# Designing a minibinder against a Cytophagales lipocalin-domain protein

The target is a lipocalin/cytosolic fatty-acid binding domain-containing protein from Cytophagales.

Target sequence: MIYLTKEEKAKFEVVSHVDLNKYLGKWYEIAHLPFKFEDGCSNITATYTLNNNGSISVLNERMKDGKTKQATGKAKVVDKNSGAKLKVTFFWPFYGDYWIIKLDENYSYSVVGTPNRKFLWILSRTKQIDSELNSELIEFAKSKGFNVDNLIKTSHN

Starting binder: MKEELKKLAEKVYDYLEKNYPDEINPFAFFVFRLMYINPELSKKEKLIFLFRYLKEEGMLPEFAEKYLQ

Predicted complex (target, then binder):
Amino acid sequence: MIYLTKEEKAKFEVVSHVDLNKYLGKWYEIAHLPFKFEDGCSNITATYTLNNNGSISVLNERMKDGKTKQATGKAKVVDKNSGAKLKVTFFWPFYGDYWIIKLDENYSYSVVGTPNRKFLWILSRTKQIDSELNSELIEFAKSKGFNVDNLIKTSHN
Amino acid sequence: MKEELKKLAEKVYDYLEKNYPDEINPFAFFVFRLMYINPELSKKEKLIFLFRYLKEEGMLPEFAEKYLQ
């Protein structure tokens, strides 16, 4: 991912509205951009629940070497207009951006990225999505400046 | 000691926001992926792991280097 100009960062658009209650629950990770320290996990999920105090709990689960591993975190919505910009932490106070840039009208899939285009996730309510939808989401991410050539597919059994 | 670690983490986060604002959000998600993979680490161990990564990237503030050795 190349460094973006100030104007290119300002043009990073999110979806216009997210109903948080419809967004909660379990999401399967279909694909992601690689990190420097990849570890070859499968069955990656993120589950979002709303706490009584208005904060969002995050449960991330994965399978590695036949064993289920978990991590817990917190998220918060940081823009009241769209509800599409969140910050997420698994180790306070280190927050990362979670910006929803494409969202199905029935909340069946979501494309999430960071403004600098270094991180991208394709999420689904189902463990798999059909190939036509997958191609559409990848082309969407490419059109928004993400380097999708390195996208890693996450397996689910 | 828990409060001392929290203050240290806050100082490092503030340093990153000031000096590496374009790197902090992507870095935080990178750290979250690593912490997700290693959920059994203590809070201090996670922070030291983060400091080692920051040092390798040339982003570790001087005041945090003593915690690496």

Every structure and outcome here comes from computation, not from laboratory measurement.

## Variant 1: A9V/K43M/K46I

Predicted binding after A9V/K43M/K46I is greatly reduced. In the starting design, our first incumbent, Ala9 in helix 1 rests against target Pro93 and Phe94, while the binder's Lys43 and Lys46 in helix 3 lie against target Phe91. All three swaps thus alter the grip on one target loop. The variant cannot be placed reliably on the target, and no single swap can be blamed.

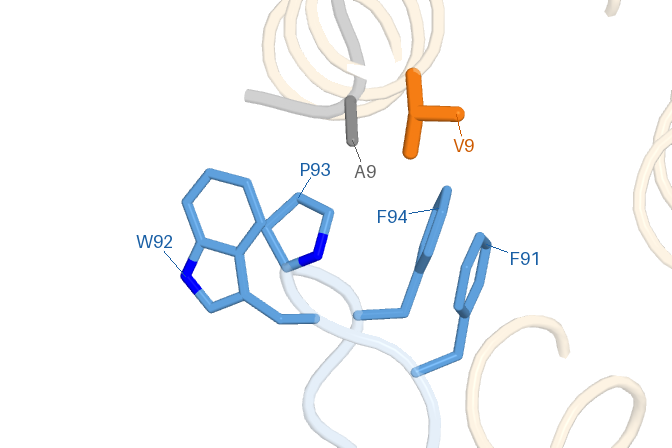
A9V near target Phe91, Trp92, Pro93 and Phe94, with the old side chain gray, the new one orange and target residues blue. In every panel, a dashed line is a polar contact in that particular model; only those that persist from model to model count as bonds in the text.

## Variant 2: V12F/N38W

Upon V12F/N38W, the complex is predicted to form less readily. Binder Val12 in helix 1 only grazes target Phe94, and phenylalanine makes fuller contact. Binder position 38, in a loop, has no lasting contact before or after. Although binder Tyr36 gains a hydrogen bond to target Asn60, binder Leu50 loses its hold on Phe94. The larger ring may displace existing packing.

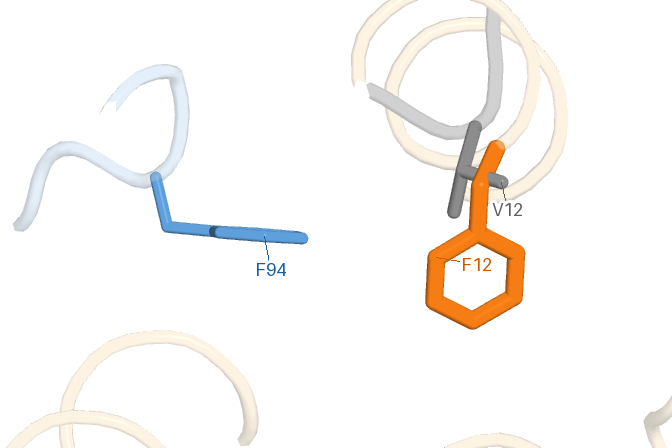
V12F beside target Phe94.

## Variant 3: K11E/P26R/F29T

K11E/P26R/F29T is predicted to be roughly binding-neutral, so the incumbent stays. Binder position 11 in helix 1 remains off the interface. In helix 2, Arg26 keeps proline's contact with target Phe119 and adds Phe35, while F29T trades target Phe119 and Trp121 for Phe35. The binder shifts, gaining contacts with target Phe90, Tyr95 and Gly96 but losing the hydrogen bond from its Asn25 to target Asp97. These changes may cancel out.

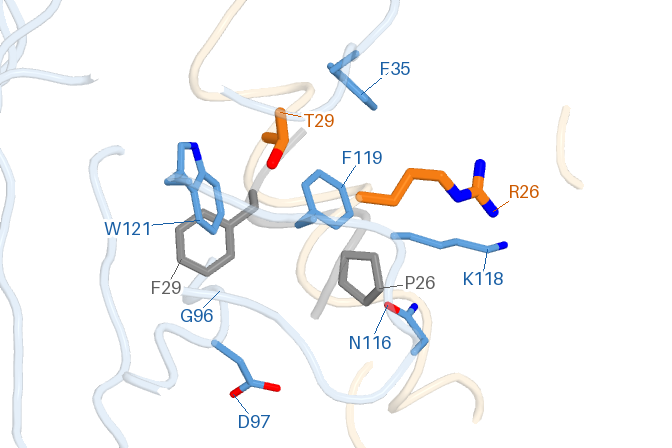
F29T and P26R with target residues including Phe35, Phe119 and Trp121.

## Variant 4: A9V/F32L

Built from the incumbent, the A9V/F32L variant is predicted to be much the weaker binder. It enlarges the alanine facing target Pro93 and Phe94 and removes the helix 2 ring that meets target Phe90. No dependable arrangement of the complex emerges. Both variants containing A9V fare badly, hinting that branched valine fits this helical site poorly, though neither tests it alone.

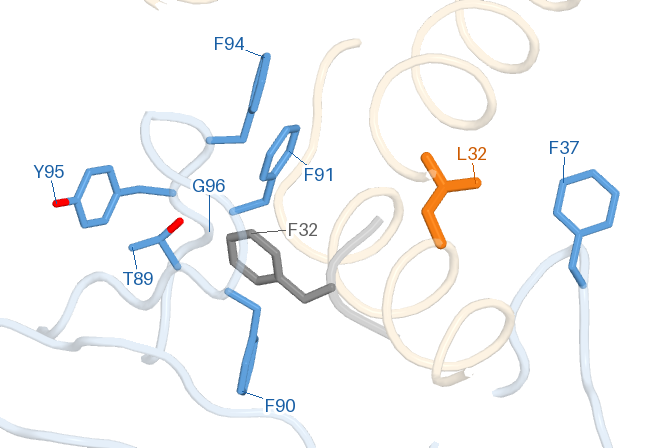
F32L, overlaid on the incumbent's pose, near target Phe90, Phe91 and Phe94.

## Variant 5: V12I/R33Q/L50Q

Modelled binding after V12I/R33Q/L50Q falls sharply, and the binder's placement becomes uncertain. In the incumbent, Val12 just brushes the target and Arg33 in helix 2 has no consistent partner, whereas Leu50 in helix 3 sits against target Phe94. Putting a polar amide beside that hydrophobic ring is a plausible cost, but the other swaps may contribute.

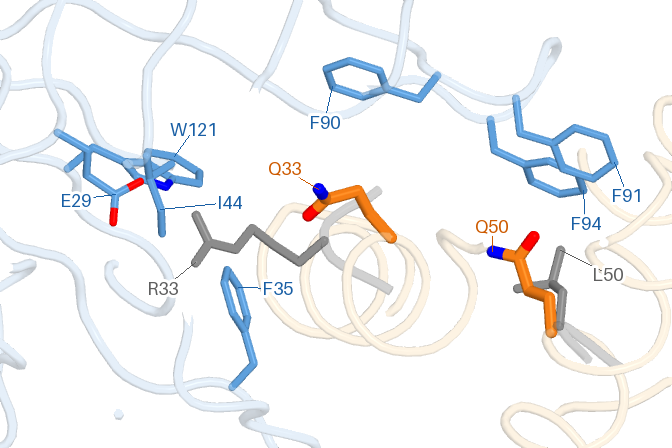
R33Q and L50Q, overlaid on the incumbent's pose, with target residues including Phe35, Phe91 and Phe94.

## Variant 6: Y13F

Upon Y13F, the complex is expected to form far less readily. Binder Tyr13 in helix 1 lies against target Pro93 and Phe94. Phenylalanine removes only the hydroxyl, yet the binder no longer finds a well-defined position. That hydroxyl has no evident hydrogen bond to the target, so the contacts do not explain the loss.

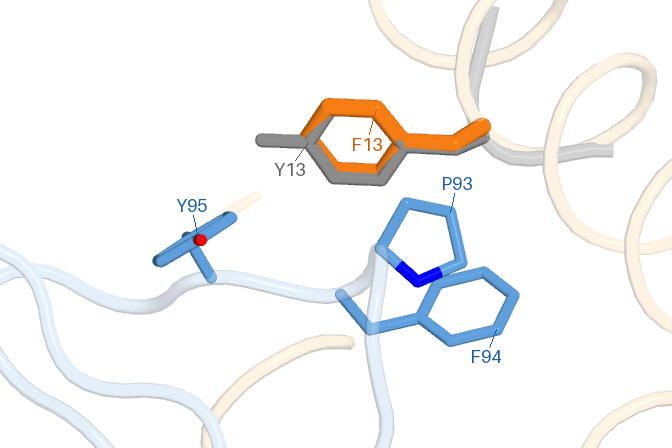
Y13F beside target Pro93, Phe94 and Tyr95.

## Variant 7: P26M

P26M is about neutral for predicted binding and is not kept. This helix 2 position exchanges proline's contact with target Phe119 for methionine's with target Phe35. One nonpolar contact replaces another, apparently with little net effect.

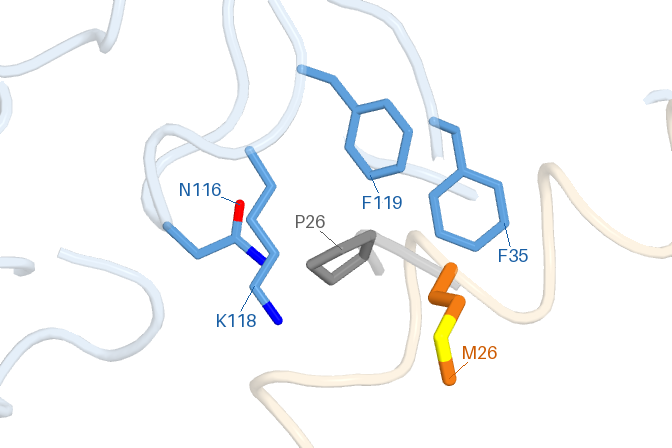
P26M among target Phe35, Asn116, Lys118 and Phe119.

## Variant 8: E10L

The E10L variant is computed to bind neither more nor less strongly than the incumbent, which stays. Binder Glu10 in helix 1 leans on target Trp92. Leucine preserves that contact and also reaches target Pro93, suggesting that the charge is dispensable and extra hydrophobic surface here adds little.

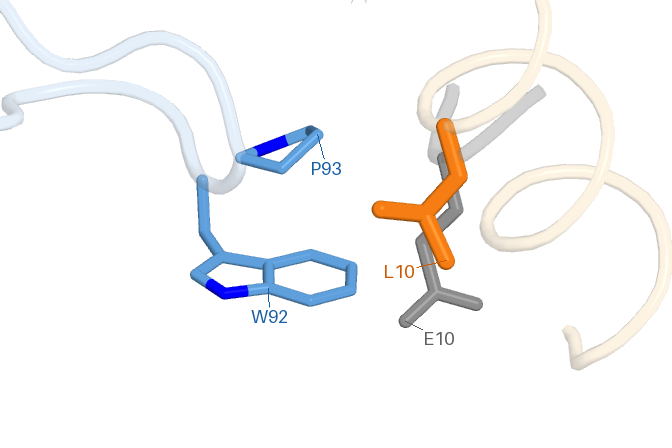
E10L beside target Trp92 and Pro93.

## Variant 9: N25F

Predicted binding after N25F is reduced. Binder Asn25 in helix 2 hydrogen-bonds to target Asp97. Phenylalanine still touches the aspartate but cannot make that bond, and new contacts elsewhere with target Glu38, Asn60 and Phe90 do not compensate. A bulky nonpolar ring is probably a poor neighbor for the carboxylate.

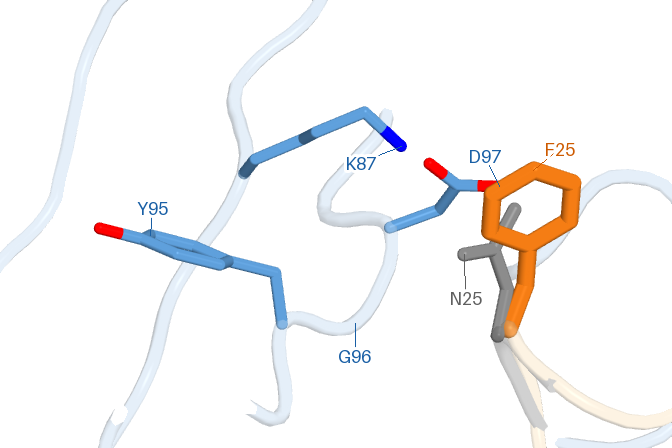
N25F near target Lys87, Tyr95, Gly96 and Asp97.

## Variant 10: F32N/R33L

Upon F32N/R33L, the modelled complex forms about as readily, and the incumbent stands. Binder Asn32 retains contact with target Phe90, adds Thr89, and hydrogen-bonds to the backbone of Phe90 and Phe91. Binder Leu33, unlike arginine, settles against target Phe35 and Glu38. The binder also shifts, and its Tyr36 hydrogen-bonds to target Arg62. These additions may offset the lost ring.

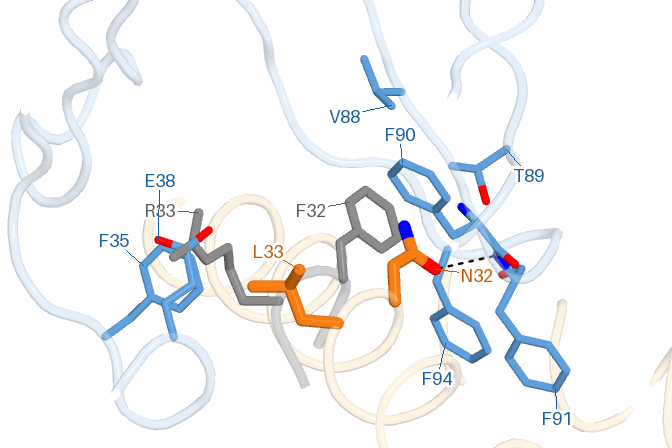
F32N and R33L with target Phe35, Glu38, Thr89, Phe90 and Phe91.

## Variant 11: E10D/F32L/R33Y

E10D/F32L/R33Y is a large loss for predicted binding. The binder's smaller Asp10 and Leu32 still touch target Trp92 and Phe90, respectively, and its Tyr33 gains a contact with target Phe37. However, the binder moves and its Asn25 loses the hydrogen bond to target Asp97. Variant 3 loses that bond without a net penalty, so this is at most a partial explanation.

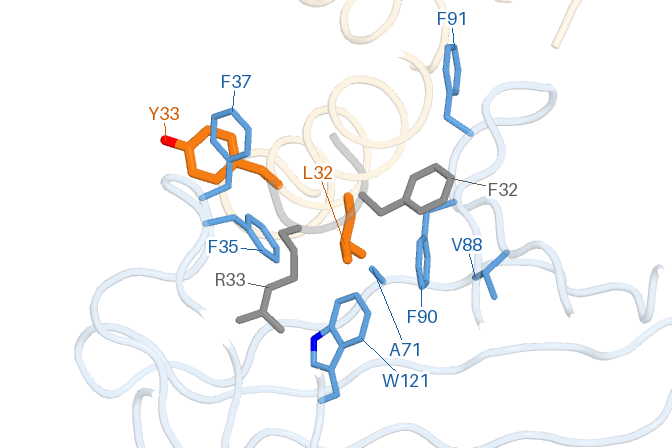
F32L and R33Y with target residues including Phe35, Phe37 and Phe90.

## Variant 12: P26V/V31L

Built from the incumbent, the P26V/V31L variant is predicted to be much the stronger binder and takes its place. In helix 2, Val26 meets target Phe35 where proline met Phe119. Binder Leu31 reaches target Phe91 and Phe94, whereas the shorter valine had no regular partner. The binder also gains contacts with target Lys36 and Phe37, while its Ala9 lets go of target Pro93 and Phe94.

Leucine plausibly fills space against the aromatic loop, and valine may suit position 26 better than methionine does. The two contributions cannot be separated.

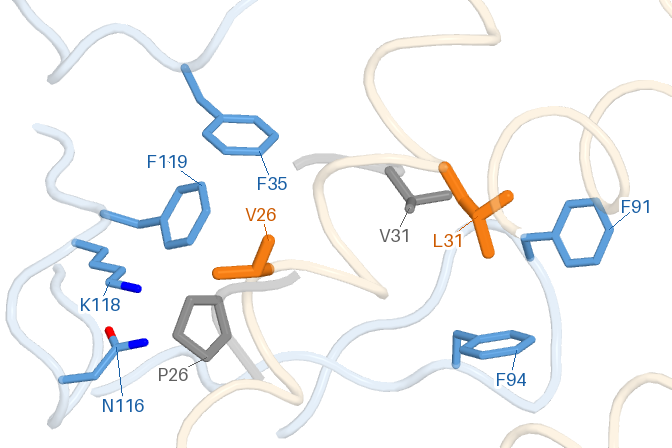
P26V and V31L with target Phe35, Phe91, Phe94 and Phe119.

## Variant 13: F30W/F32I

Computed binding after F30W/F32I drops far below that of the new incumbent. There, Phe30 in helix 2 touches target Phe35 and Phe37, and binder Phe32 touches target Asn60 and Phe90. Tryptophan keeps only Phe37, and isoleucine only Phe90. Both replacements are hydrophobic, so the loss probably reflects shape at one or both sites.

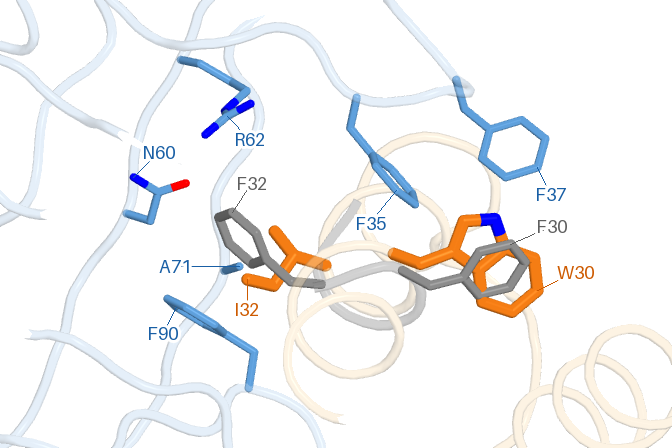
F32I and F30W with target Phe35, Phe37, Asn60 and Phe90.

## Variant 14: N25S

Upon N25S, the complex is predicted to form far more readily, and the swap joins P26V/V31L in the incumbent. Like asparagine, serine hydrogen-bonds to both the side chain and backbone of target Asp97 and touches target Thr114 and Phe119, but it no longer presses against the aspartate. Binder Ala9 and Glu10 gain contact with target Pro93, and binder Phe32 with target Arg62.

The shorter side chain may let the binder seat better while keeping its hydrogen bonds. This reading also fits the loss with bulky, nonpolar N25F.

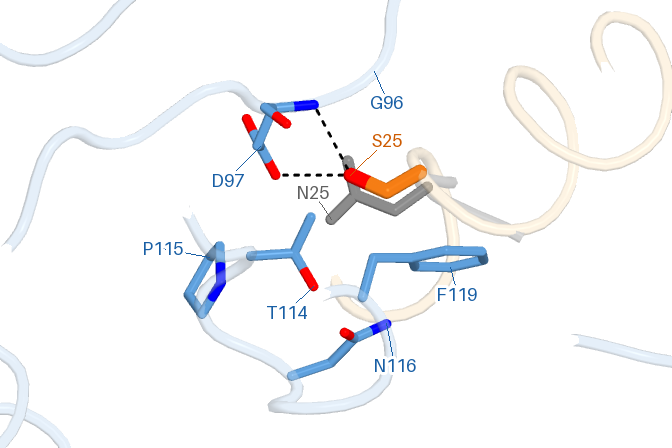
N25S near target Asp97, Thr114 and Phe119.

## Variant 15: K46E

K46E is a heavy loss for expected binding, leaving no trustworthy placement on the target. Binder Lys46 in helix 3 lies against target Phe91. Lysine offers an aromatic ring a long hydrocarbon stem and a positive charge. Glutamate is shorter and negative, and either difference could be responsible.

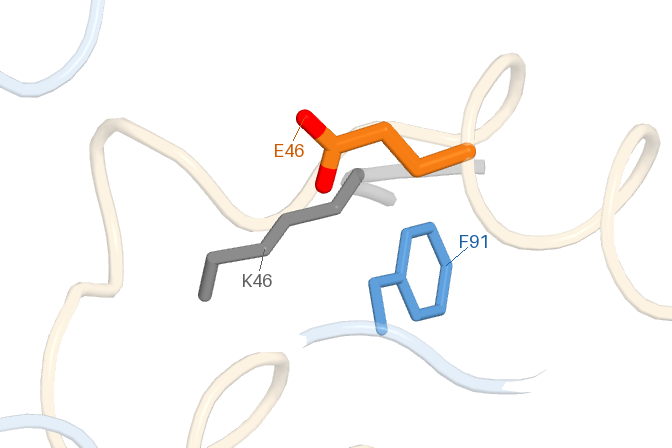
K46E beside target Phe91.

## Variant 16: E10Q/Y13L/I37E

The E10Q/Y13L/I37E variant is predicted to bind more strongly than the incumbent and replaces it. Binder Gln10 keeps target Pro93 but releases Trp92, which binder Met1 now touches. Binder Leu13 preserves tyrosine's contacts with target Pro93 and Phe94, so neither ring nor hydroxyl is essential in this setting.

In helix 2, I37E trades packing against target Phe37 for a salt bridge with target Lys64, despite the like charge of target Asp39 nearby. Binder Glu57 also regains its salt bridge with target Lys36. The charge pairs may help, but no swap is tested alone.

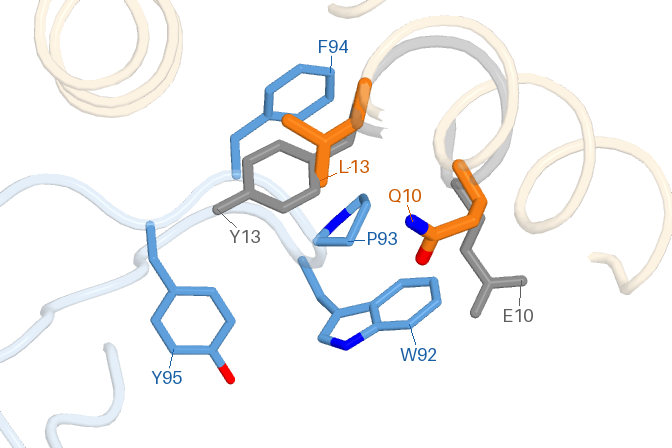
Y13L and E10Q beside target Trp92, Pro93, Phe94 and Tyr95.

## The final design: E10Q/Y13L/N25S/P26V/V31L/I37E

Variant 16 is the best design overall, with a confidently modelled interface and far better predicted binding than the start.

Final sequence: MKEELKKLAQKVLDYLEKNYPDEISVFAFFLFRLMYENPELSKKEKLIFLFRYLKEEGMLPEFAEKYLQ

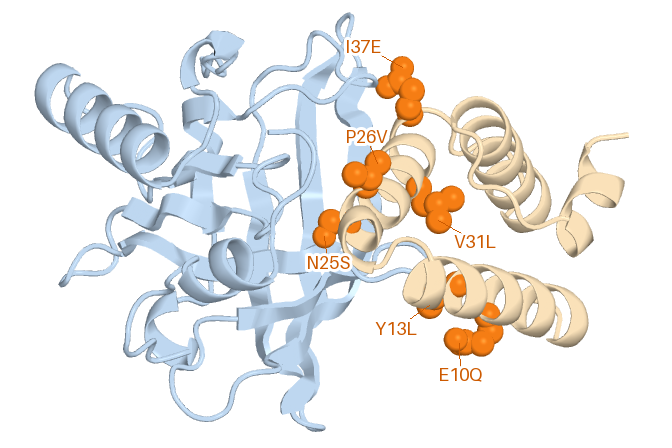
The final complex, with the target pale blue, the binder pale orange and side chains that differ from the start as orange spheres.

## What this target wants from a binder

The predictions favor nonpolar packing around the target's aromatic loop from Phe90 to Phe94. All three binder helices contribute, through Ala9 and Leu13, Leu31 and Phe32, and Leu47 and Leu50, with binder Lys43 and Lys46 alongside target Phe91. The binder's Val26, Phe29 and Phe30 cover further aromatics, target Phe35, Phe37, Phe119 and Trp121.

Among polar contacts, the clearest preference is for a small hydrogen-bonding side chain, serine, at binder position 25, facing target Asp97. The favored design also pairs its acidic residues 22, 23, 37 and 57 with target Lys9, Lys118, Lys64 and Lys36, respectively.

The predictions disfavor N25F, K46E and Y13F individually and, with less certain blame, combinations containing A9V, F32L, L50Q, V12F/N38W or F30W/F32I. Extra hydrophobic contact does not by itself improve predicted binding: the side chains favored are those that appear to fit without displacing their neighbors.